Substitutions at a nanobody interface with an Umbelopsis protein

The surface covered by the nanobody was formed mainly by helices, with adjoining strand and loop residues, on the ribosomal protein/NADH dehydrogenase domain-containing protein of Umbelopsis. All structures and binding effects described here were computed, not measured, and may be mistaken.

Target sequence: MSTQKILSRLQSGLGAAKLSPNITKISVSLATKGKNECAGARHFIKEDLPGVQYNNPAVEYEIIKSPEAAVKPVLTVSFADQSTKTIDLARQQSSSICKQLLEIAA

Starting nanobody: QVQLQESGGGLVQAGGSLRLSCAASGNLSGVSILGWYRQAPGKEREFVAGIYSGVTVYADSVKGRFTISRDNAKNTVYLQMNSLKPEDTAVYYCAAHNIELFRTYWGQGTQVTVSS

The two are predicted to dock like this:
């Protein structure tokens, strides 16, 4: 992937949005190796989440990879009041995952 | 694990220039983007400029006036700020991004004050 393509995606991709200041942490858990249930989550982490992090660097990010286990993928968003919301990522496309993150983070 | 030290801030009259420096040290493996952010009183921290493998990007508000550059041998990034306006008054923060680890490291900030 070219350097110009990486910077363009970080600046203008699906994740290039400012999240609510109430959000303190974004955590994604998934299996290390490819199962169909986690494919969208892996794509989201690779293609969309870097743009979110780049544009919201005060938020803490955590990726939890389980080796060889059949772990269902989950996105967890933490808020300043210490509440959380979770999104089941199984069998979702990465664009749908990113949209849902932006909706709950608005 | 990554330390950033900014310098070069100060007081300058509108239309003037300043050059900020940020020296990066520690474990820089995986750090791919260096950049500058700024935060004015009562406002959120905002992006100013970034550099990745020689490719630069700027916020619209500073295009044509600010230039980011990097000295890879010294692990130092610079922000040349020309044609400064009172609206540029802020604390300027150096940032180092590790895209693979989803980490941003911050310096302590350096104050830039532009008087009319």

Numbering is sequential along each chain and follows no antibody scheme. Of the binder's three variable loops, CDR2 lay against the helix bearing target T3, I6, L7 and Q11, while CDR1 touched target Y54. CDR3 reached the region around target P50 and Q53, and the framework covered target Y54 and P57. Each set of substitutions was made in the best binder so far, called the working design.

The first design combined V to Q at position 57, F to E at position 102 and R to H at position 103, and predicted binding was reduced. Binder F102 in CDR3 had occupied a largely nonpolar patch of target I45, L49, P50, Q53, Y61 and I63, while V57 met target Q11 and R103 grazed target Q53. No reliable pose emerged. Burying a charge was a plausible cause, although the three effects could not be separated.

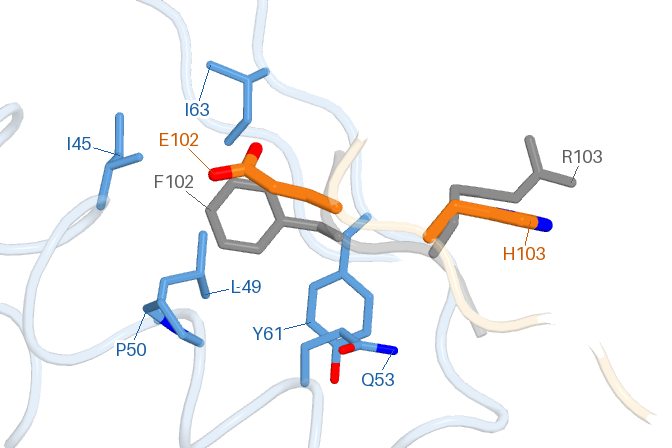
F to E at position 102 and R to H at position 103 are overlaid on the earlier pose, with old side chains gray, new ones orange and target residues, including I45, Q53 and Y61, blue. Each close-up shows one of several predicted models, with close polar atoms joined by dashes; some don't hold up in repeat predictions, and the text doesn't count them.

With F to Y at position 102 alone, the nanobody scored below the working design. Tyrosine kept the ring, yet the complex became uncertain, suggesting that the patch around target L49 and I63 had little tolerance for an added hydroxyl.

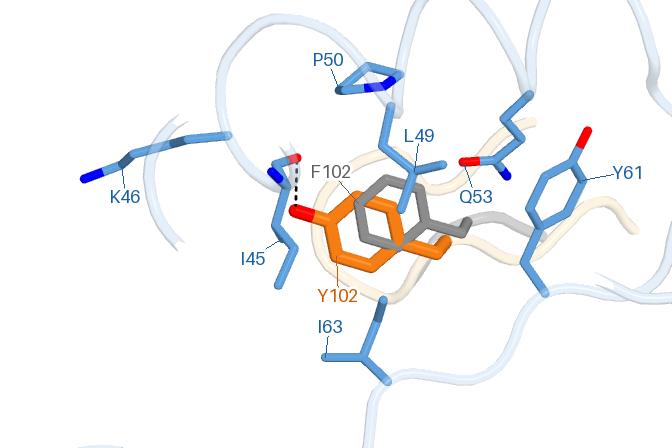
F to Y at position 102 is shown among target I45, L49, P50, Y61 and I63.

Substituting N to D at position 98 was expected to hurt. This CDR3 asparagine had no stable contact with the target, and the variant could not be placed confidently, so contacts did not explain the result.

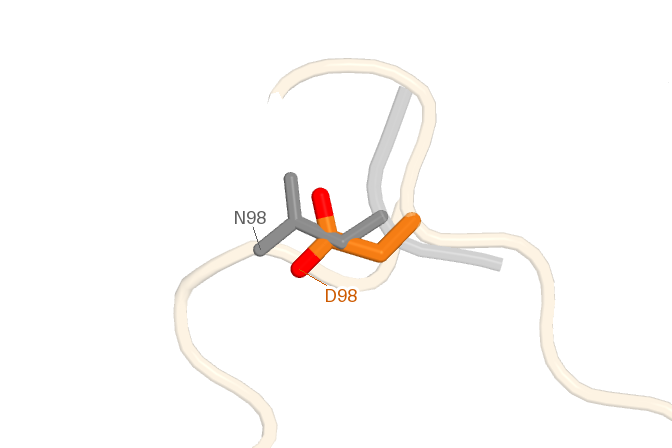
N to D at position 98 appears with no target residue near enough to draw.

Together, V to I at position 55, H to N at position 97 and F to E at position 102 made binding less likely, by the model. Binder V55 had rested on target T3, Q4 and L7, and H97 on target Y54. The new pose was unresolved. Glutamate in the nonpolar patch was again a suspect, though not an isolated one.

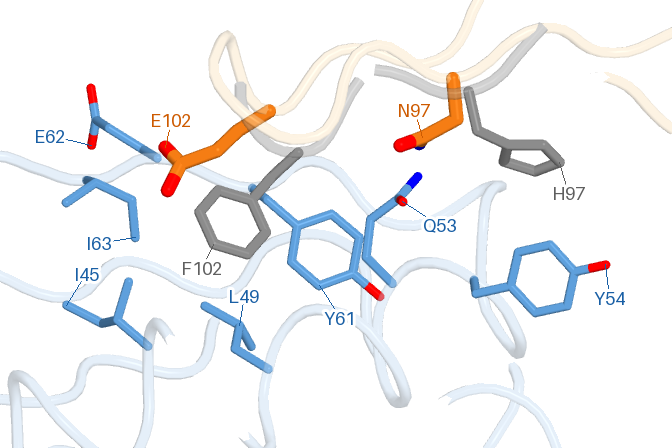
F to E at position 102 and H to N at position 97 are overlaid on the earlier pose near target L49, Y54 and Y61.

A design carrying T to V at position 104 had reduced predicted binding. The CDR3 threonine had hydrogen-bonded to target Q53 and touched P57. Valine is similar in size but lacks the hydroxyl, so loss of that bond may explain why no dependable complex was obtained.

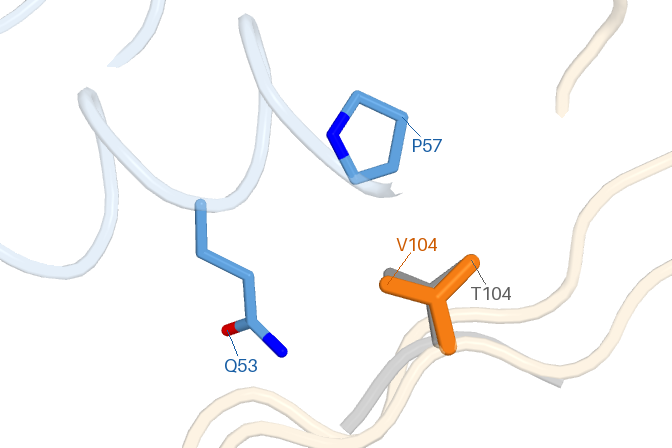
T to V at position 104 is shown beside target Q53 and P57.

In CDR2, Y to R at position 52 scored below the working design. The tyrosine had lain across target T3, I6 and L7, whereas the variant had no clear placement. A charged side chain probably suited this mostly hydrophobic helix face poorly.

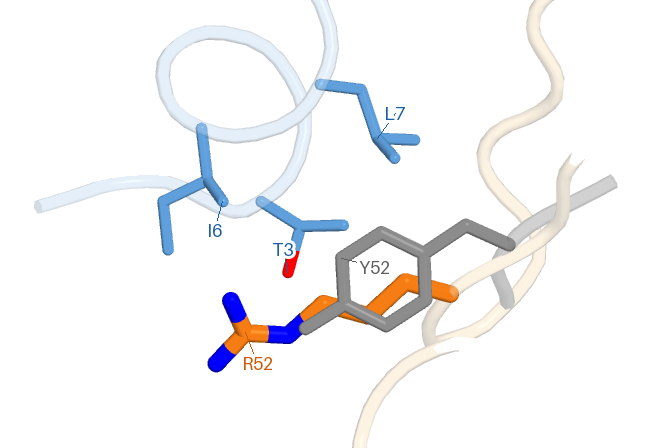
Y to R at position 52 is shown against target T3, I6 and L7.

The neighbouring substitution, S to T at position 53, was expected to hurt. Serine had touched target T3, and threonine left the pose in doubt. The contacts offered no clear reason why an extra methyl group should matter.

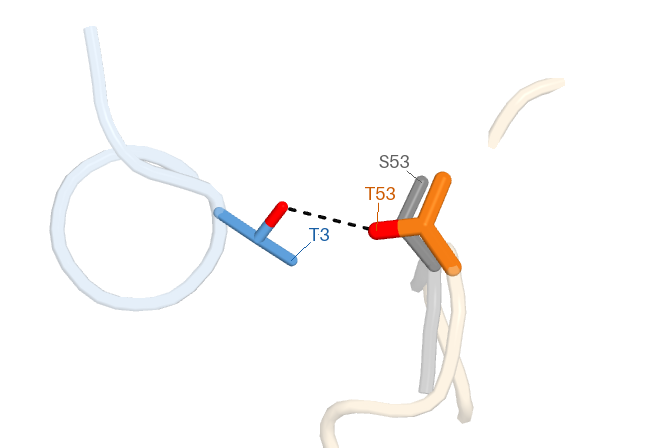
S to T at position 53 appears next to target T3.

With V to M at position 57, predicted binding improved. Valine in this CDR2 position had reached only target Q11, but methionine also met L7, plausibly because its longer, flexible chain could extend to the leucine. Elsewhere, binder E44 gained contact with target P21, and binder H97 with target P57. This became the working design.

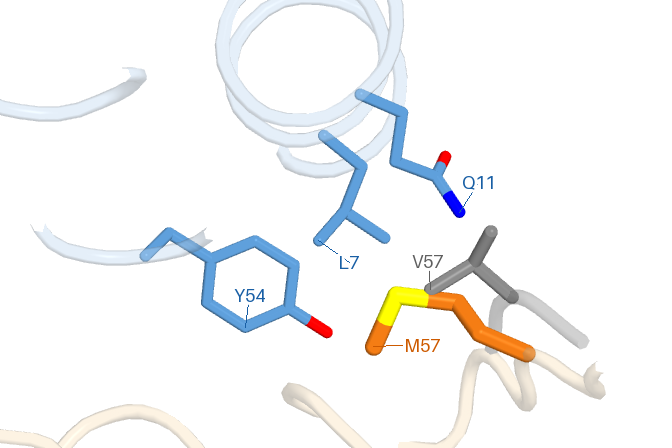
V to M at position 57 is shown with target L7, Q11 and Y54.

On that background, F to N at position 102 greatly reduced predicted binding. No trustworthy pose remained. Small, polar asparagine presumably could not replace the phenyl ring among target I45, L49, Y61 and I63.

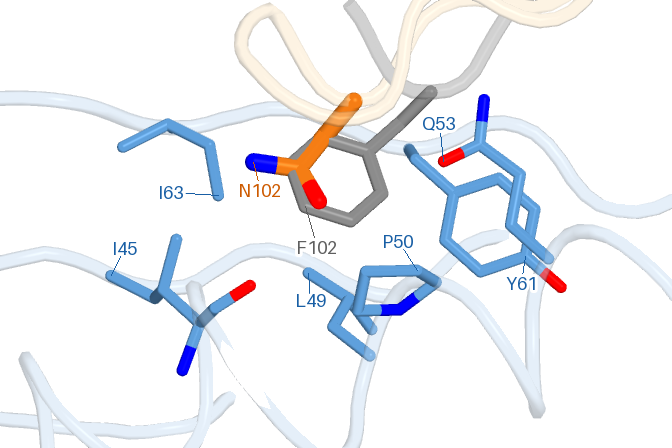
F to N at position 102 is shown among target I45, L49, Y61 and I63.

The design with T to W at position 104 scored far below the working design. Its arrangement on the target was uncertain. Like valine, tryptophan removed the hydroxyl available to target Q53, and its bulk may also have crowded target P57.

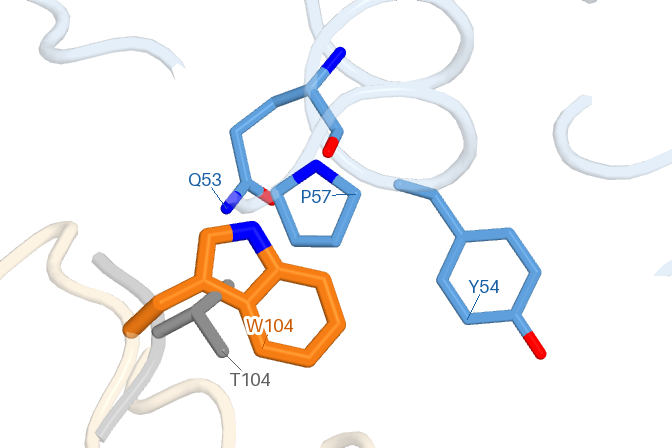
T to W at position 104 is overlaid on the earlier pose beside target Q53, Y54 and P57.

In CDR1, I to W at position 33 made the nanobody much less likely to bind, by the model. Isoleucine had sat against target Y54. The variant could not be positioned reliably, perhaps because there was too little room for an indole ring.

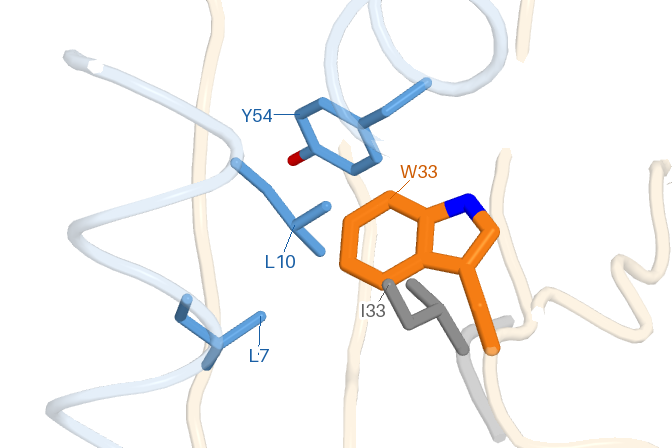
I to W at position 33 appears with target L7, L10 and Y54.

Substituting H to R at position 97 was expected to hurt considerably. The CDR3 histidine had fitted against target Y54 and P57, where a long, charged arginine may have been hard to accommodate. No convincing pose was available to confirm this.

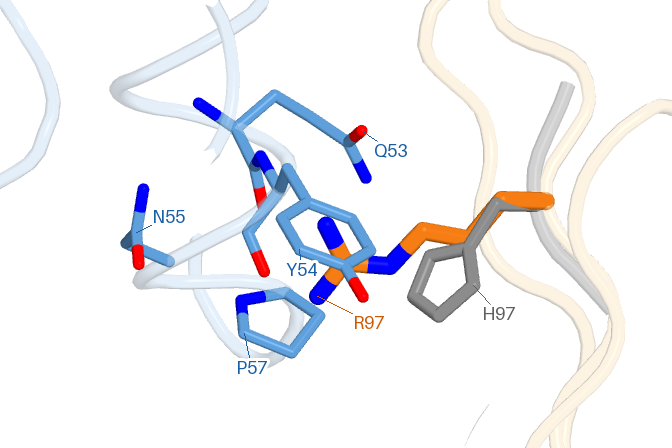
H to R at position 97 is overlaid on the earlier pose near target Q53, Y54, N55 and P57.

For Y to V at position 52, predicted binding was reduced. Valine kept the contacts with target T3 and L7 but lost I6. Hydrophobic character alone therefore seemed insufficient, with reach across the helix also mattering.

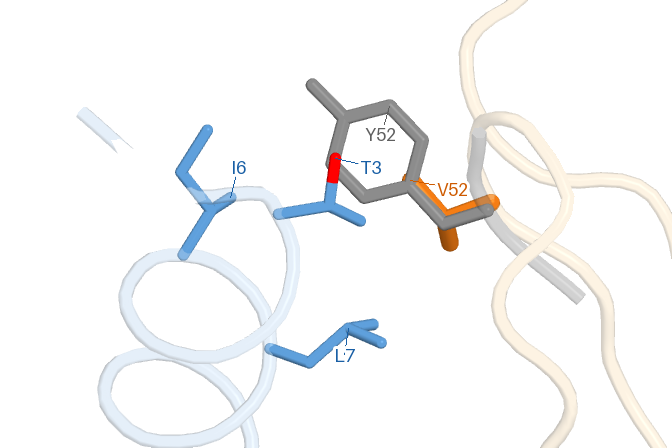
Y to V at position 52 is shown against target T3, I6 and L7.

A design combining Y to H at position 52, V to T at position 55 and R to Q at position 103 scored far below the working design. The first two put more polar groups where the binder had covered target T3, I6 and L7, while the third altered a marginal contact with target Q53. Poorer hydrophobic packing was possible, but the pose was unreliable and no single substitution could be blamed.

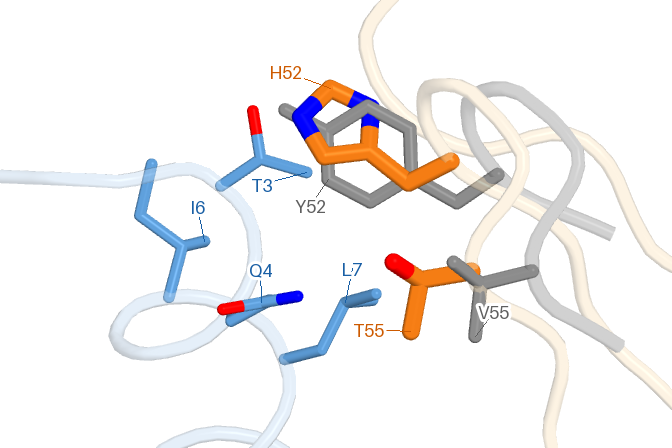
Y to H at position 52 and V to T at position 55 appear with target T3, Q4, I6 and L7.

Joining Y to E at position 52, S to T at position 53 and I to P at position 99 sharply reduced predicted binding. In the working design, binder S53 only brushed target T3, and I99 lay on target L10, having met P50 in the starting complex. The variant had no settled pose. Charge against the helix, a proline constraining CDR3 and the previously unfavorable threonine could each have contributed.

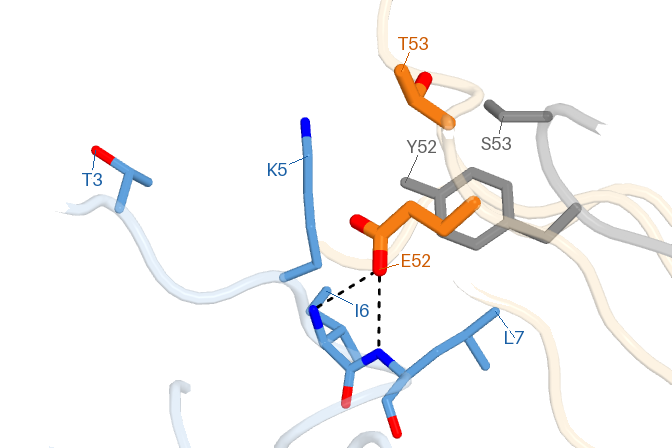
Y to E at position 52 and S to T at position 53 appear with target T3, K5, I6 and L7.

With I to F at position 99, the nanobody scored far above the working design. Phenylalanine retained target L10 and added P50, Q53 and Y54, while the backbones of binder N98 and R103 gained hydrogen bonds to target Q53. The larger ring apparently bridged the helical surfaces and helped seat CDR3. The substitution was carried forward with M57.

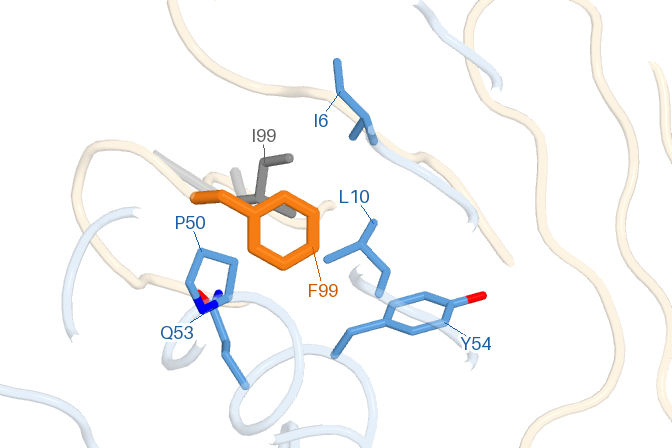
I to F at position 99 is shown among target I6, L10, P50, Q53 and Y54.

The combination of S to I at position 32, Y to I at position 52 and G to T at position 54 improved predicted binding. Binder I32 in CDR1 reached target I6, where serine had made no lasting contact, and I52 preserved the tyrosine's contacts with target T3, I6 and L7. Binder position 54 made no consistent contact before or after. Broader nonpolar coverage of the helix was a reasonable explanation, although no substitution was tested separately. All three entered the working design.

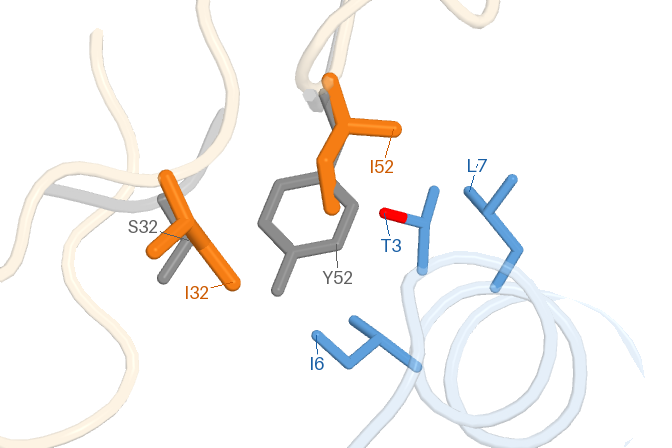
Y to I at position 52 and S to I at position 32 are shown against target T3, I6 and L7.

Substituting F to N at position 99 made binding far less likely, by the model. The ring spanning target L10, P50, Q53 and Y54 was removed and the complex became uncertain, consistent with a preference for a large hydrophobic residue there.

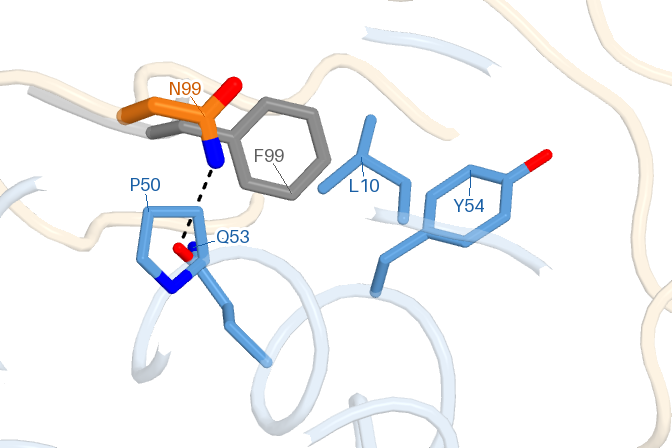
F to N at position 99 appears with target L10, P50, Q53 and Y54.

The best design overall thus carried I32, I52, T54, M57 and F99, and its predicted binding was far above that of the starting nanobody. Its interface was modelled with confidence and included a salt bridge from binder E44 to target K18.

Final nanobody: QVQLQESGGGLVQAGGSLRLSCAASGNLSGVIILGWYRQAPGKEREFVAGIISTVTMYADSVKGRFTISRDNAKNTVYLQMNSLKPEDTAVYYCAAHNFELFRTYWGQGTQVTVSS

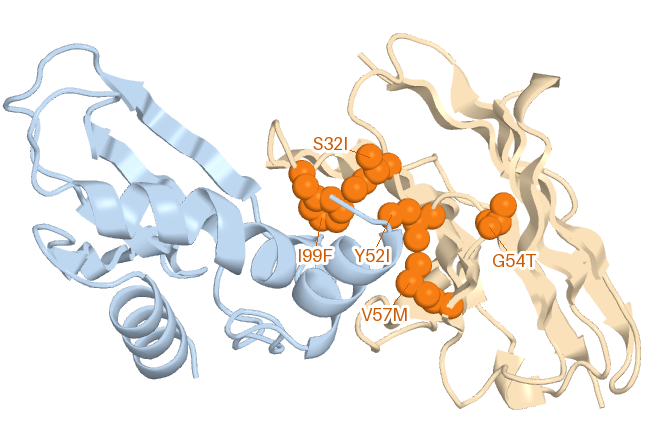
The whole final complex is shown with the target pale blue, the binder pale orange and side chains that differ from the start as orange spheres.

The predictions favored a binder anchored through CDR3, with phenylalanine at position 102 in the patch around target I45, L49 and I63, and another at position 99 between target L10 and Y54. Beside these rings, they favored hydrogen bonds to target Q53 from binder T104 and the loop backbone, with binder I33 and H97 retained against target Y54. The helix bearing target I6 and L7 was best matched by nonpolar side chains of sufficient reach: methionine at binder position 57 and, supported only in combination, isoleucines at 32 and 52. Changes to avoid, by the model, were added polarity at binder positions 99 and 102, tryptophan at 33, loss of the hydroxyl at 104, arginine at 97, and a charged or short side chain at 52. Binder S53 and N98 were also preferred to the close analogues tried, despite having little or no contact with the target.